# Recognizing a strand edge and a helical face on a DUF488 protein

A binder at this site on a bacterial DUF488 domain-containing protein faces two chemical problems. An exposed strand edge presents backbone groups that need hydrogen-bond partners, while the neighboring helix mixes nonpolar side chains with polar and charged ones. The binder, an 89-residue miniprotein, has to meet both surfaces at once. Nothing here is measured in a laboratory: structures and outcomes alike are computed.

Target sequence: MDKIPDHCIKFIITRFPPKWLDISKYPGTFIVKALSPSQTLLLEYKQNNDWDWYMEEFKKEMQGMSMMATLKQLEDALRVGKDICLICYEKDYTRCHRSILGQYFQNKGFQWREL

Starting binder: NPAGERVEEIDVDVYEDDDGSILAVRTNYYRLLDPSGARYRRTSARRFRRRSPDESDAALEARAMAFLNRAWNRFWRDHAGIDLPDDDQ

This is the structural model for those sequences.
């Protein structure tokens, strides 16, 4: 949070953010659960710990209308030059759905980098 | 964009019913910028049904998507200062 440029729109994409997080302290920051895995998918992943299955299921959820509408909106904003930062509060940053979203935007030709 | 409040969360939900209709729901959560710090939500929902028996699933879905895109375009205008097209037709 603290190293993210002020001009970026910041989206928290964690369905269950930590209780200690007070987003009122961070201007330009919003929670968007439509970019998060469903509650059902998250609960099942916590039980089976199957990352490969989780990634494939999340890719399927990305085809749902709620997430597609949100992805299109982010794409349109990026095309007019807006910078967007996706923030994920997963314990293991290498096992976060953010990477799947990053791959999606790279495949569409957008610049993507991990901070 | 009402004075004295801040959007904190934007939720989008889409439900497909047994009759083939789609219910599209946008919920925004706000926090008042007064000392109370009270939170409230506003929900905008719209059901989409086929206009004719021949309307494809894709056409029905596109109408629901346009509704959700208009809600997002309002967000971008209000909170990022950019004006995006209401649909991609």
């Amino acid at each position: 949070m603290d190293k993210i440029p002020d001009h970026c729109i910041k989206f928290i994409i964690t369905r269950f953010p930590p209780k200690w997080l007070d987003i009122s302290k961070y201007p330009g920051t919003f929670i968007v659960k439509a970019l998060s895995p469903s509650q059902t998918l998250l609960l099942e992943y916590k039980q089976n710990n199957d990352w490969d299955w989780y990634m494939e299921e999340f890719k399927k959820e990305m085809q749902g209308m709620s997430m597609m509408a949100t992805l299109k909106q982010l794409e349109d904003a990026l095309r007019v030059g807006k910078d967007i930062c996706l923030i994920c509060y997963e314990k293991d940053y290498t096992r976060c759905h953010r990477s799947i979203l990053g791959q999606y935007f790279q495949n569409k030709g957008f610049q993507w980098r991990e901070l | 964009n009402p004075a004295g409040e801040r959007v904190e969360e934007i939720d989008v939900d889409v439900y497909e019913d047994d009759d083939g209709s789609i219910l599209a729901v946008r919920t925004n959560y706000y926090r008042l910028l007064d000392p109370s710090g009270a939170r409230y939500r506003r929900t905008s929902a719209r059901r989409f049904r086929r206009r004719s028996p021949d309307e494809s699933d894709a056409a029905l879905e596109a109408r629901a998507m346009a509704f959700l895109n208009r809600a997002w375009n309002r967000f971008w205008r209000d909170h990022a200062g950019i004006d995006l097209p209401d649909d991609d037709q």

Target residues are always identified as such; all others belong to the binder. Initially, E8 and I10 in the binder's first strand form backbone hydrogen bonds with target I31. Its helix lays M65, L68, W72 and W76 across the target's helix and adjoining strands, and a loop carrying I82 and L84 follows. Each variant is made from, and compared with, the best design so far, called the incumbent.

## 1. R6T and M65W

When R6T and M65W are introduced, the predicted complex is weaker. R6 hydrogen-bonds from its loop to the backbone of target I23, Y26 and T29, whereas the shorter threonine makes no lasting contact. In the helix, tryptophan keeps methionine's partners, target M65, M68 and A69. Either the lost bonds or the added bulk could be responsible.

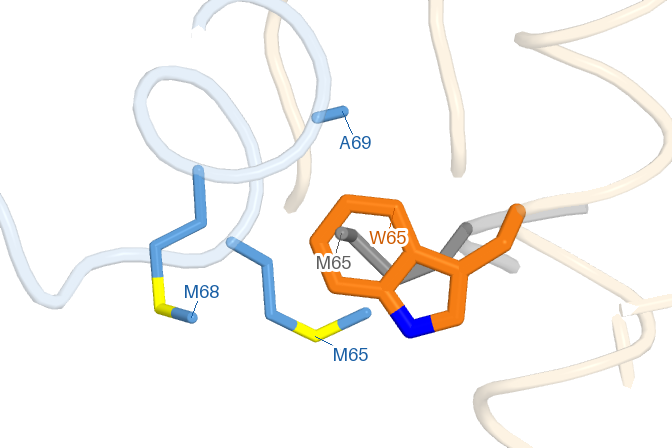
M65W beside target M65, M68 and A69, with the old side chain gray, the new one orange and target residues blue. In every panel, a dashed line is a polar contact in that particular model; a bond that most other predictions lack is treated as absent in the text.

## 2. D11E and E16W

Relative to the incumbent, D11E with E16W makes the predicted interaction much weaker. These first-strand residues originally only graze target K33 and M65, respectively. The variant cannot be placed reliably on the target, so contacts offer no explanation.

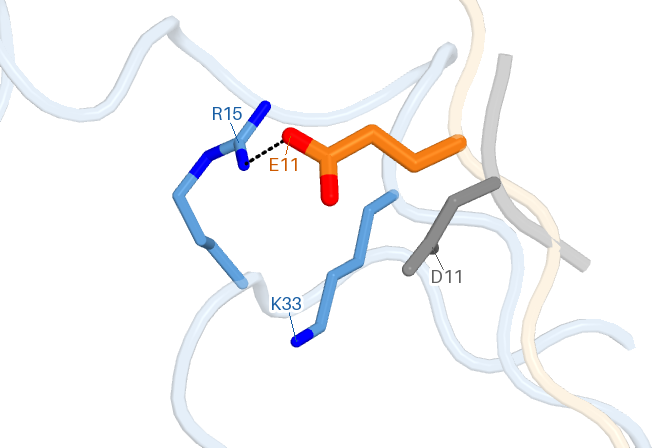
D11E with target R15 and K33.

## 3. V7P, E61Q and A80L

The interface with V7P, E61Q and A80L is predicted to be better than the incumbent's. P7 keeps valine's contact with target F30, and Q61 stays against target M65 without glutamate's charge. At the helix end, alanine meets only target I9, while leucine also reaches target F30. H79 loses target F30, and F75 loses target F11. Fuller nonpolar coverage by leucine may help, although no mutation is isolated. All three are carried forward.

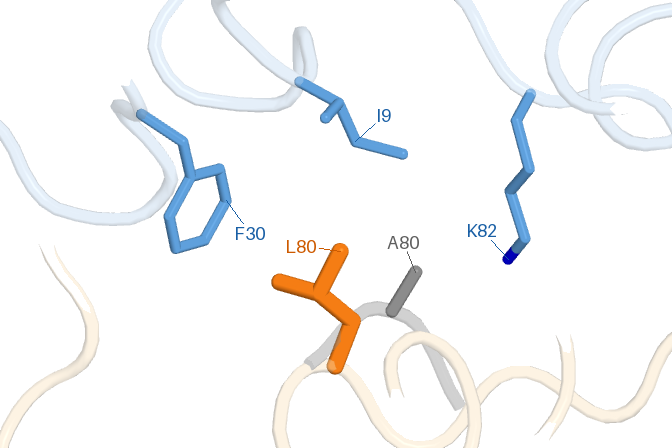
A80L with target I9, F30 and K82.

## 4. V12L, Q61L, F75V and L84T

With V12L, Q61L, F75V and L84T, the modelled complex is much weaker. L84 rests on target D76, A77 and V80, and the smaller, polar threonine holds none of them, a plausible cost. Position 12 trades packing against target S66 for a backbone hydrogen bond to it. L61 and V75 retain target M65 and F30, respectively.

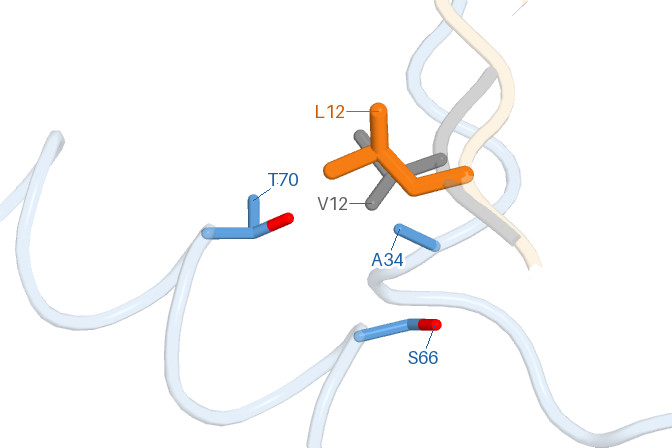
V12L with target A34, S66 and T70.

## 5. A64E, M65F and I82S

A64E, M65F and I82S leave the predicted interaction about as strong as before. E64 leans on target M65, which alanine only brushes, and F65 keeps methionine's partners. Serine gives up the contact of I82 with target K82. These changes may be individually mild or may cancel. The incumbent stays.

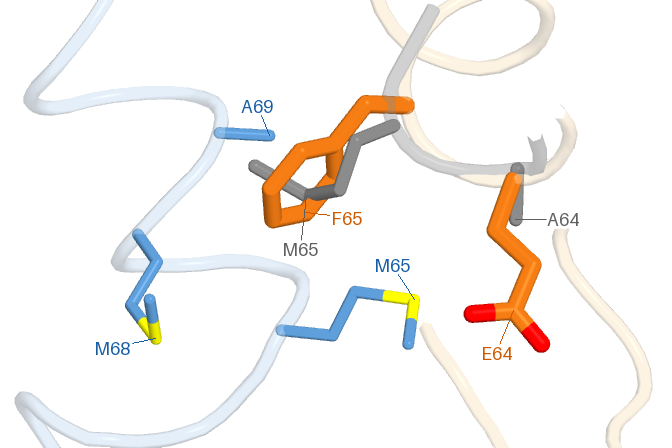
M65F and A64E with target M65, M68 and A69.

## 6. V12I and L84Y

The computed interface for V12I with L84Y is worse than the incumbent's. Isoleucine meets target S66 as valine does. Tyrosine keeps target D76 and A77 but loses V80, suggesting that a flat ring fits this helical surface less well than branched leucine.

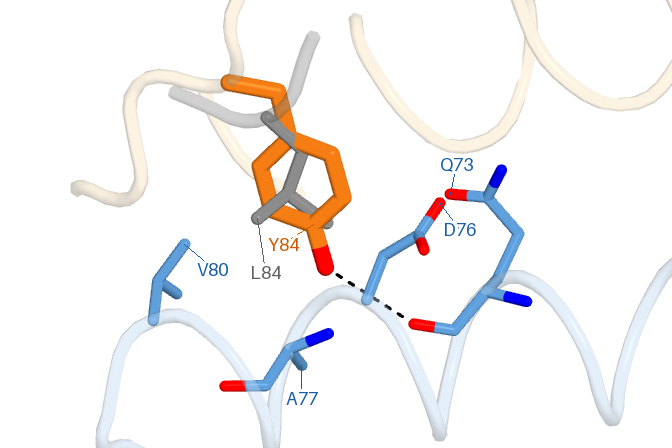
L84Y with target Q73, D76, A77 and V80.

## 7. E8N and M65W

When E8N and M65W are introduced, the predicted complex is much weaker. Asparagine preserves both the contact with target I23 and the backbone pairing with target I31. W65, however, now only skims target M65 and leaves target M68 and A69. Tryptophan may be too bulky to seat reliably here, though the loss of the E8 charge could also matter.

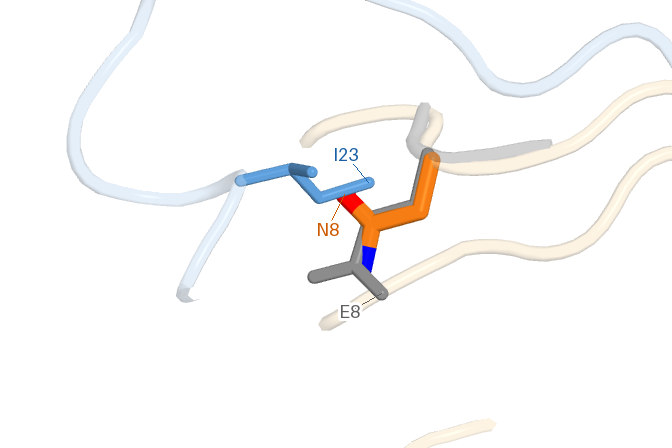
E8N with target I23.

## 8. E8Y and F75L

Relative to the incumbent, E8Y with F75L weakens the predicted interaction. Tyrosine keeps glutamate's contacts and adds target S24. L75 still meets target F30, though without an aromatic ring. Nearby, E9 loses its packing against target K33, and I10 against target F30, so the added contact may come at the expense of the strand's fit.

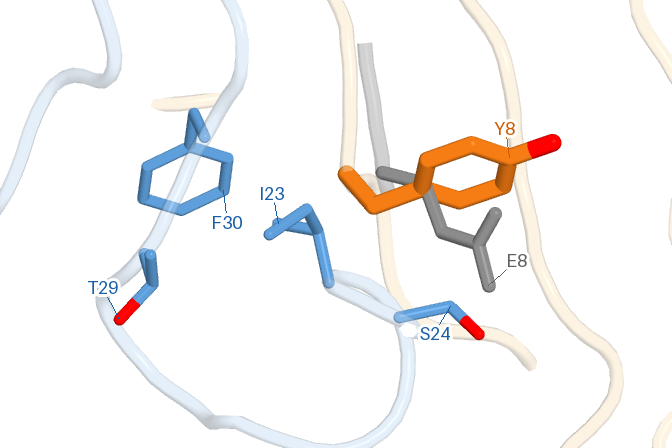
E8Y with target I23, S24, T29 and F30.

## 9. E9R and I22T

The interface with E9R and I22T is predicted to be worse than the incumbent's. E9 lies across target I31 and forms a salt bridge with target K33. Arginine keeps the former contact but puts a positive charge beside that lysine. Position 22, in the second strand, hardly meets target M65 in either form, making charge reversal the likelier cause.

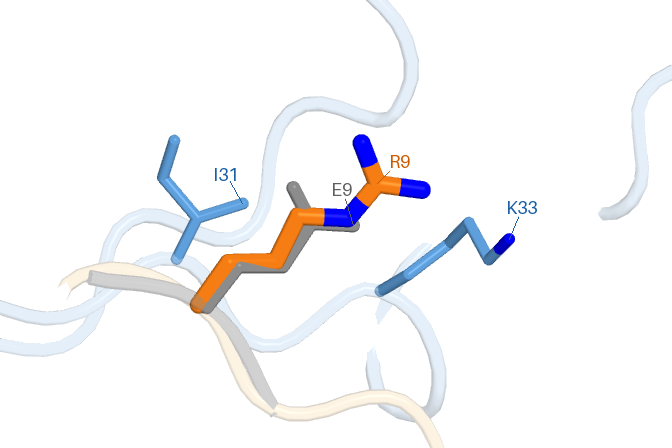
E9R with target I31 and K33.

## 10. E8K, I82Y and D87R

With E8K, I82Y and D87R, the modelled complex is much weaker. Beforehand, E8 engages target I23 and I31, I82 touches target K82, and D87 has no regular partner. Two acids become bases, but the variant has no dependable bound arrangement from which to read a cause.

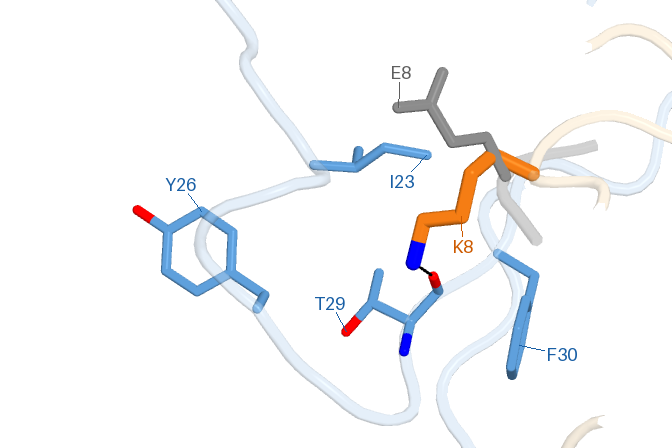
E8K with target I23, Y26, T29 and F30.

## 11. A64E and L84M

A64E with L84M makes the predicted interaction weaker. E64 again reaches target M65, and methionine retains all of leucine's partners, but W76 loses target I9. Since A64E also appears in the neutral variant 5, suspicion falls tentatively on methionine, whose flexible chain may fill the site less snugly.

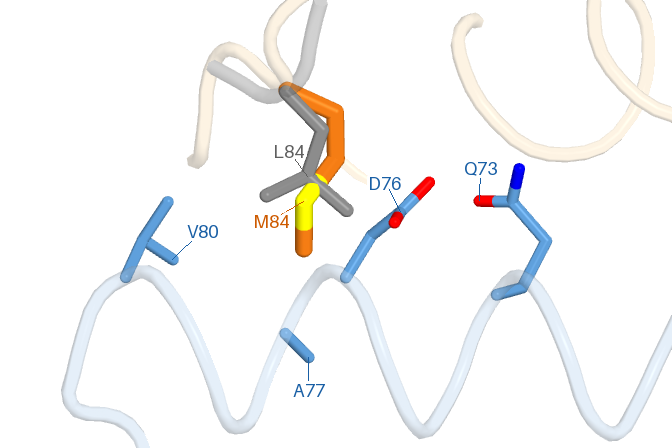
L84M with target Q73, D76, A77 and V80.

## 12. R6L and N28L

The computed interface for R6L with N28L is better than the incumbent's. Leucine lies against target S24, as arginine does by this stage, and position 28, in the second strand, stays clear of the target. New hydrogen bonds join D11 to the backbone of target K33, R31 to target S24, and N69 to target K72. The benefit may therefore be indirect, through a small change in seating. Both mutations are carried forward.

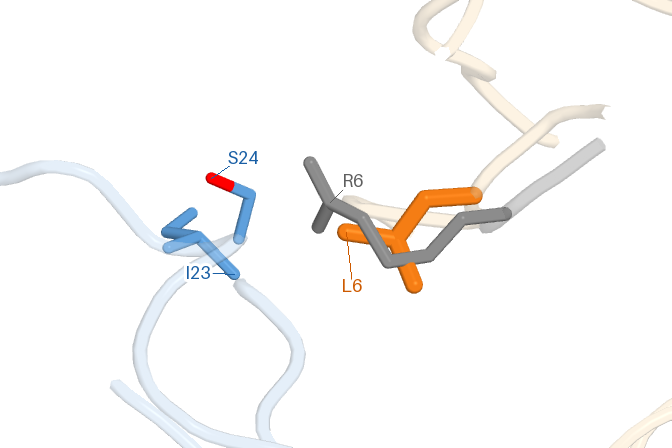
R6L with target I23 and S24.

## 13. P7L and L80F

When P7L and L80F are introduced, the predicted complex is weaker. L7 still contacts target F30, and F80 still spans target I9 and F30. F75 and H79 regain contacts, but L84 leaves target A77. The larger ring may displace the following loop, or losing proline may loosen the approach to the first strand.

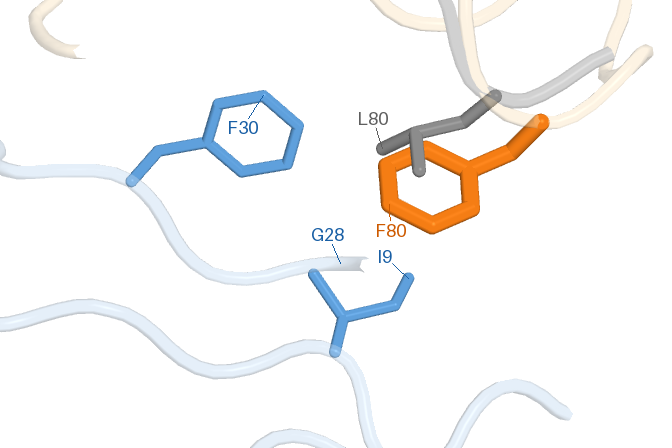
L80F with target I9, G28 and F30.

## 14. L6Q, R26L, A45S and W72F

Relative to the incumbent, L6Q, R26L, A45S and W72F strengthen the predicted interaction. Q6 leaves target S24, hydrogen-bonds to the backbone of target G28 and rests against target F30. F72 covers target T70 and Q73 with a smaller ring than tryptophan's, and I10 gains target V32. Strand positions 26 and 45 make no persistent target contact. The glutamine bond and a closer fit are both plausible contributors. All four mutations enter the incumbent.

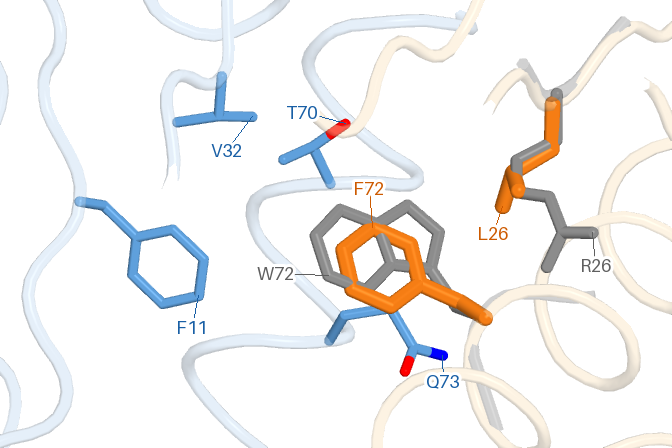
W72F and R26L, shown with target F11, V32, T70 and Q73.

## 15. E8A, L68I and F72K

The interface with E8A, L68I and F72K is predicted to be much worse than the incumbent's. Alanine keeps the backbone pairing but loses target I23, while I68 retains target A69. K72 touches target A69, T70 and Q73, yet puts a charge where an aromatic ring sat, which may be costly. W76 also loses its hydrogen bond to target Q73.

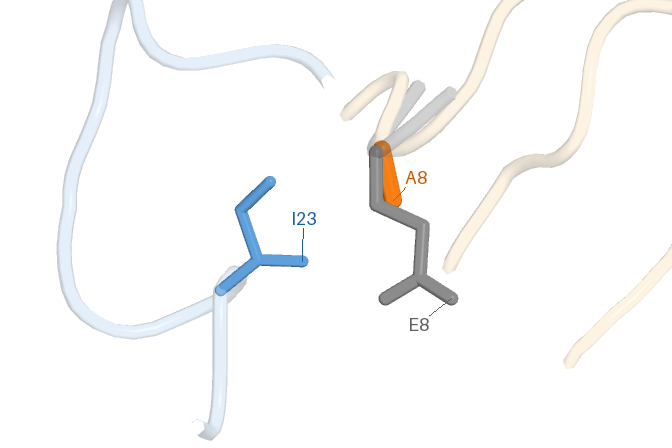
E8A with target I23.

## 16. D11R and L84R

With D11R and L84R, the modelled complex is much weaker. R11 loses aspartate's hydrogen bond to the backbone of target K33. R84 gains a salt bridge with target D76 and a hydrogen bond to target Q73, but abandons target A77 and V80. The new polar bonds apparently do not repay the combined losses.

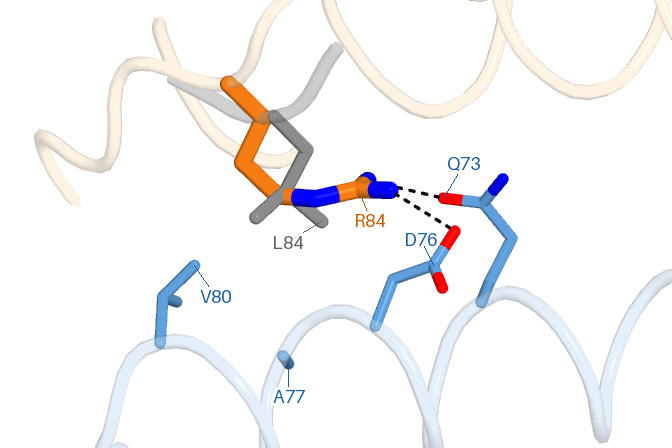
L84R with target Q73, D76, A77 and V80.

## 17. E8L, I10W, V12Y and N73F

E8L, I10W, V12Y and N73F make the predicted interaction much weaker. L8 adds target S24, W10 adds target F11 and F30, and Y12 adds target A69. Helix position 73 remains marginal. However, the hydrogen bonds from position 12 to target S66 and from W76 to target Q73 disappear, suggesting that large rings crowd the junction of strand and helix.

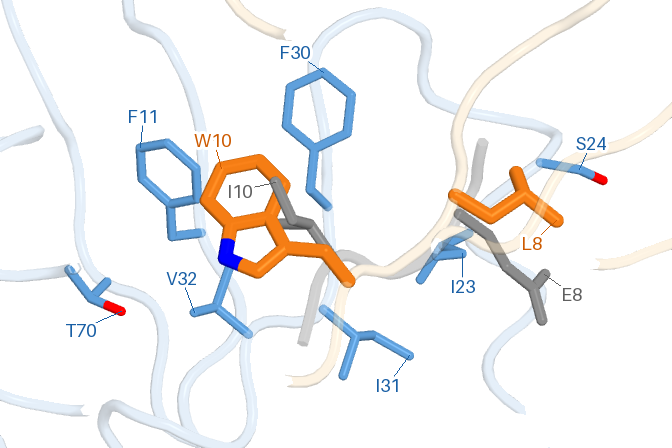
I10W and E8L with target F11, I23, S24, F30, I31, V32 and T70.

## 18. E8S and A64L

The computed interface for E8S with A64L is worse than the incumbent's. Serine maintains the pairing with target I31 but no longer reaches target I23. L64 gains a fuller contact with target M65. Losing target I23 may contribute, but cannot explain position 8 generally, since other unsuccessful variants keep that contact.

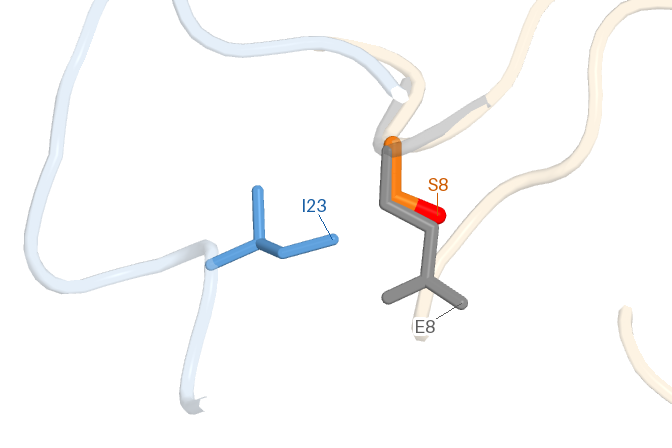
E8S with target I23.

## 19. Q61R, N69T, A71L and L80A

When Q61R, N69T, A71L and L80A are introduced, the predicted complex is weaker. R61 stays against target M65, T69 turns a glancing contact with target Q73 into a hydrogen bond, and L71 stays off the target. Alanine at 80 loses target F30 and scarcely reaches target I9. This agrees with a role for leucine in variant 3, although the helix also loses contacts at M65 and L68.

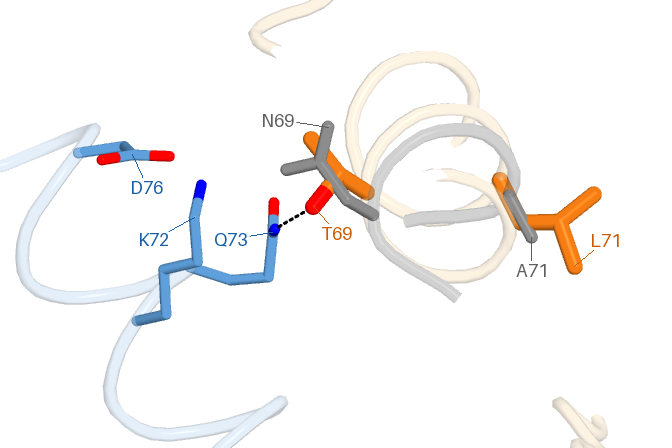
N69T and A71L with target K72, Q73 and D76.

## The resulting design

The overall best is variant 14, which carries R6Q, V7P, R26L, N28L, A45S, E61Q, W72F and A80L relative to the start. Its modelled interface is confident and far better than the original.

Final binder: NPAGEQPEEIDVDVYEDDDGSILAVLTLYYRLLDPSGARYRRTSSRRFRRRSPDESDAALQARAMAFLNRAFNRFWRDHLGIDLPDDDQ

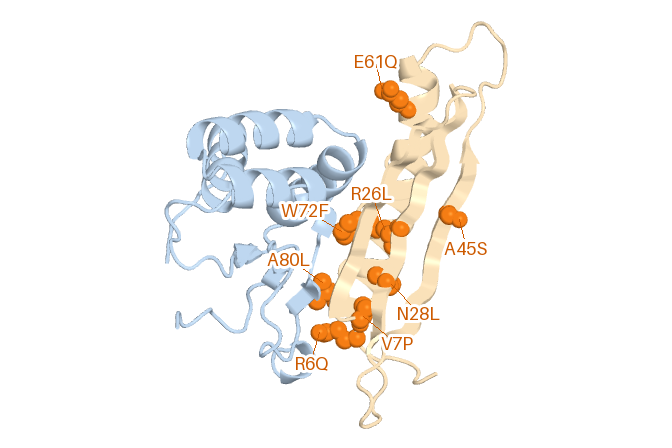
The whole final complex, with the target pale blue, the binder pale orange and side chains that differ from the start as orange spheres.

## What this target asks of a binder

Every variant combines mutations, so preferences at single positions are inferences.

Along the strand edge, the predictions favor backbone pairing of positions 8 and 10 with target I31, an acid at 9 facing target K33, aspartate at 11, and compact branched residues at 10 and 12. Glutamate is the safest choice at 8: every variant replacing it fares worse, though no single lost contact explains this. Glutamine at 6 and proline at 7 suit the approach past target F30.

Along the helix, they favor methionine or perhaps phenylalanine at 65, leucine at 68, phenylalanine at 72 and 75, and tryptophan at 76, which combines nonpolar packing with a hydrogen bond to target Q73. Leucine is preferred at 80, bridging target I9 and F30, and at 84, covering target A77 and V80.

They disfavor positive charge at 9, 11 or 72, large rings at 10 and 12, tryptophan at 65, and each tested replacement of L84. Added contacts or salt bridges alone are a poor guide to predicted binding.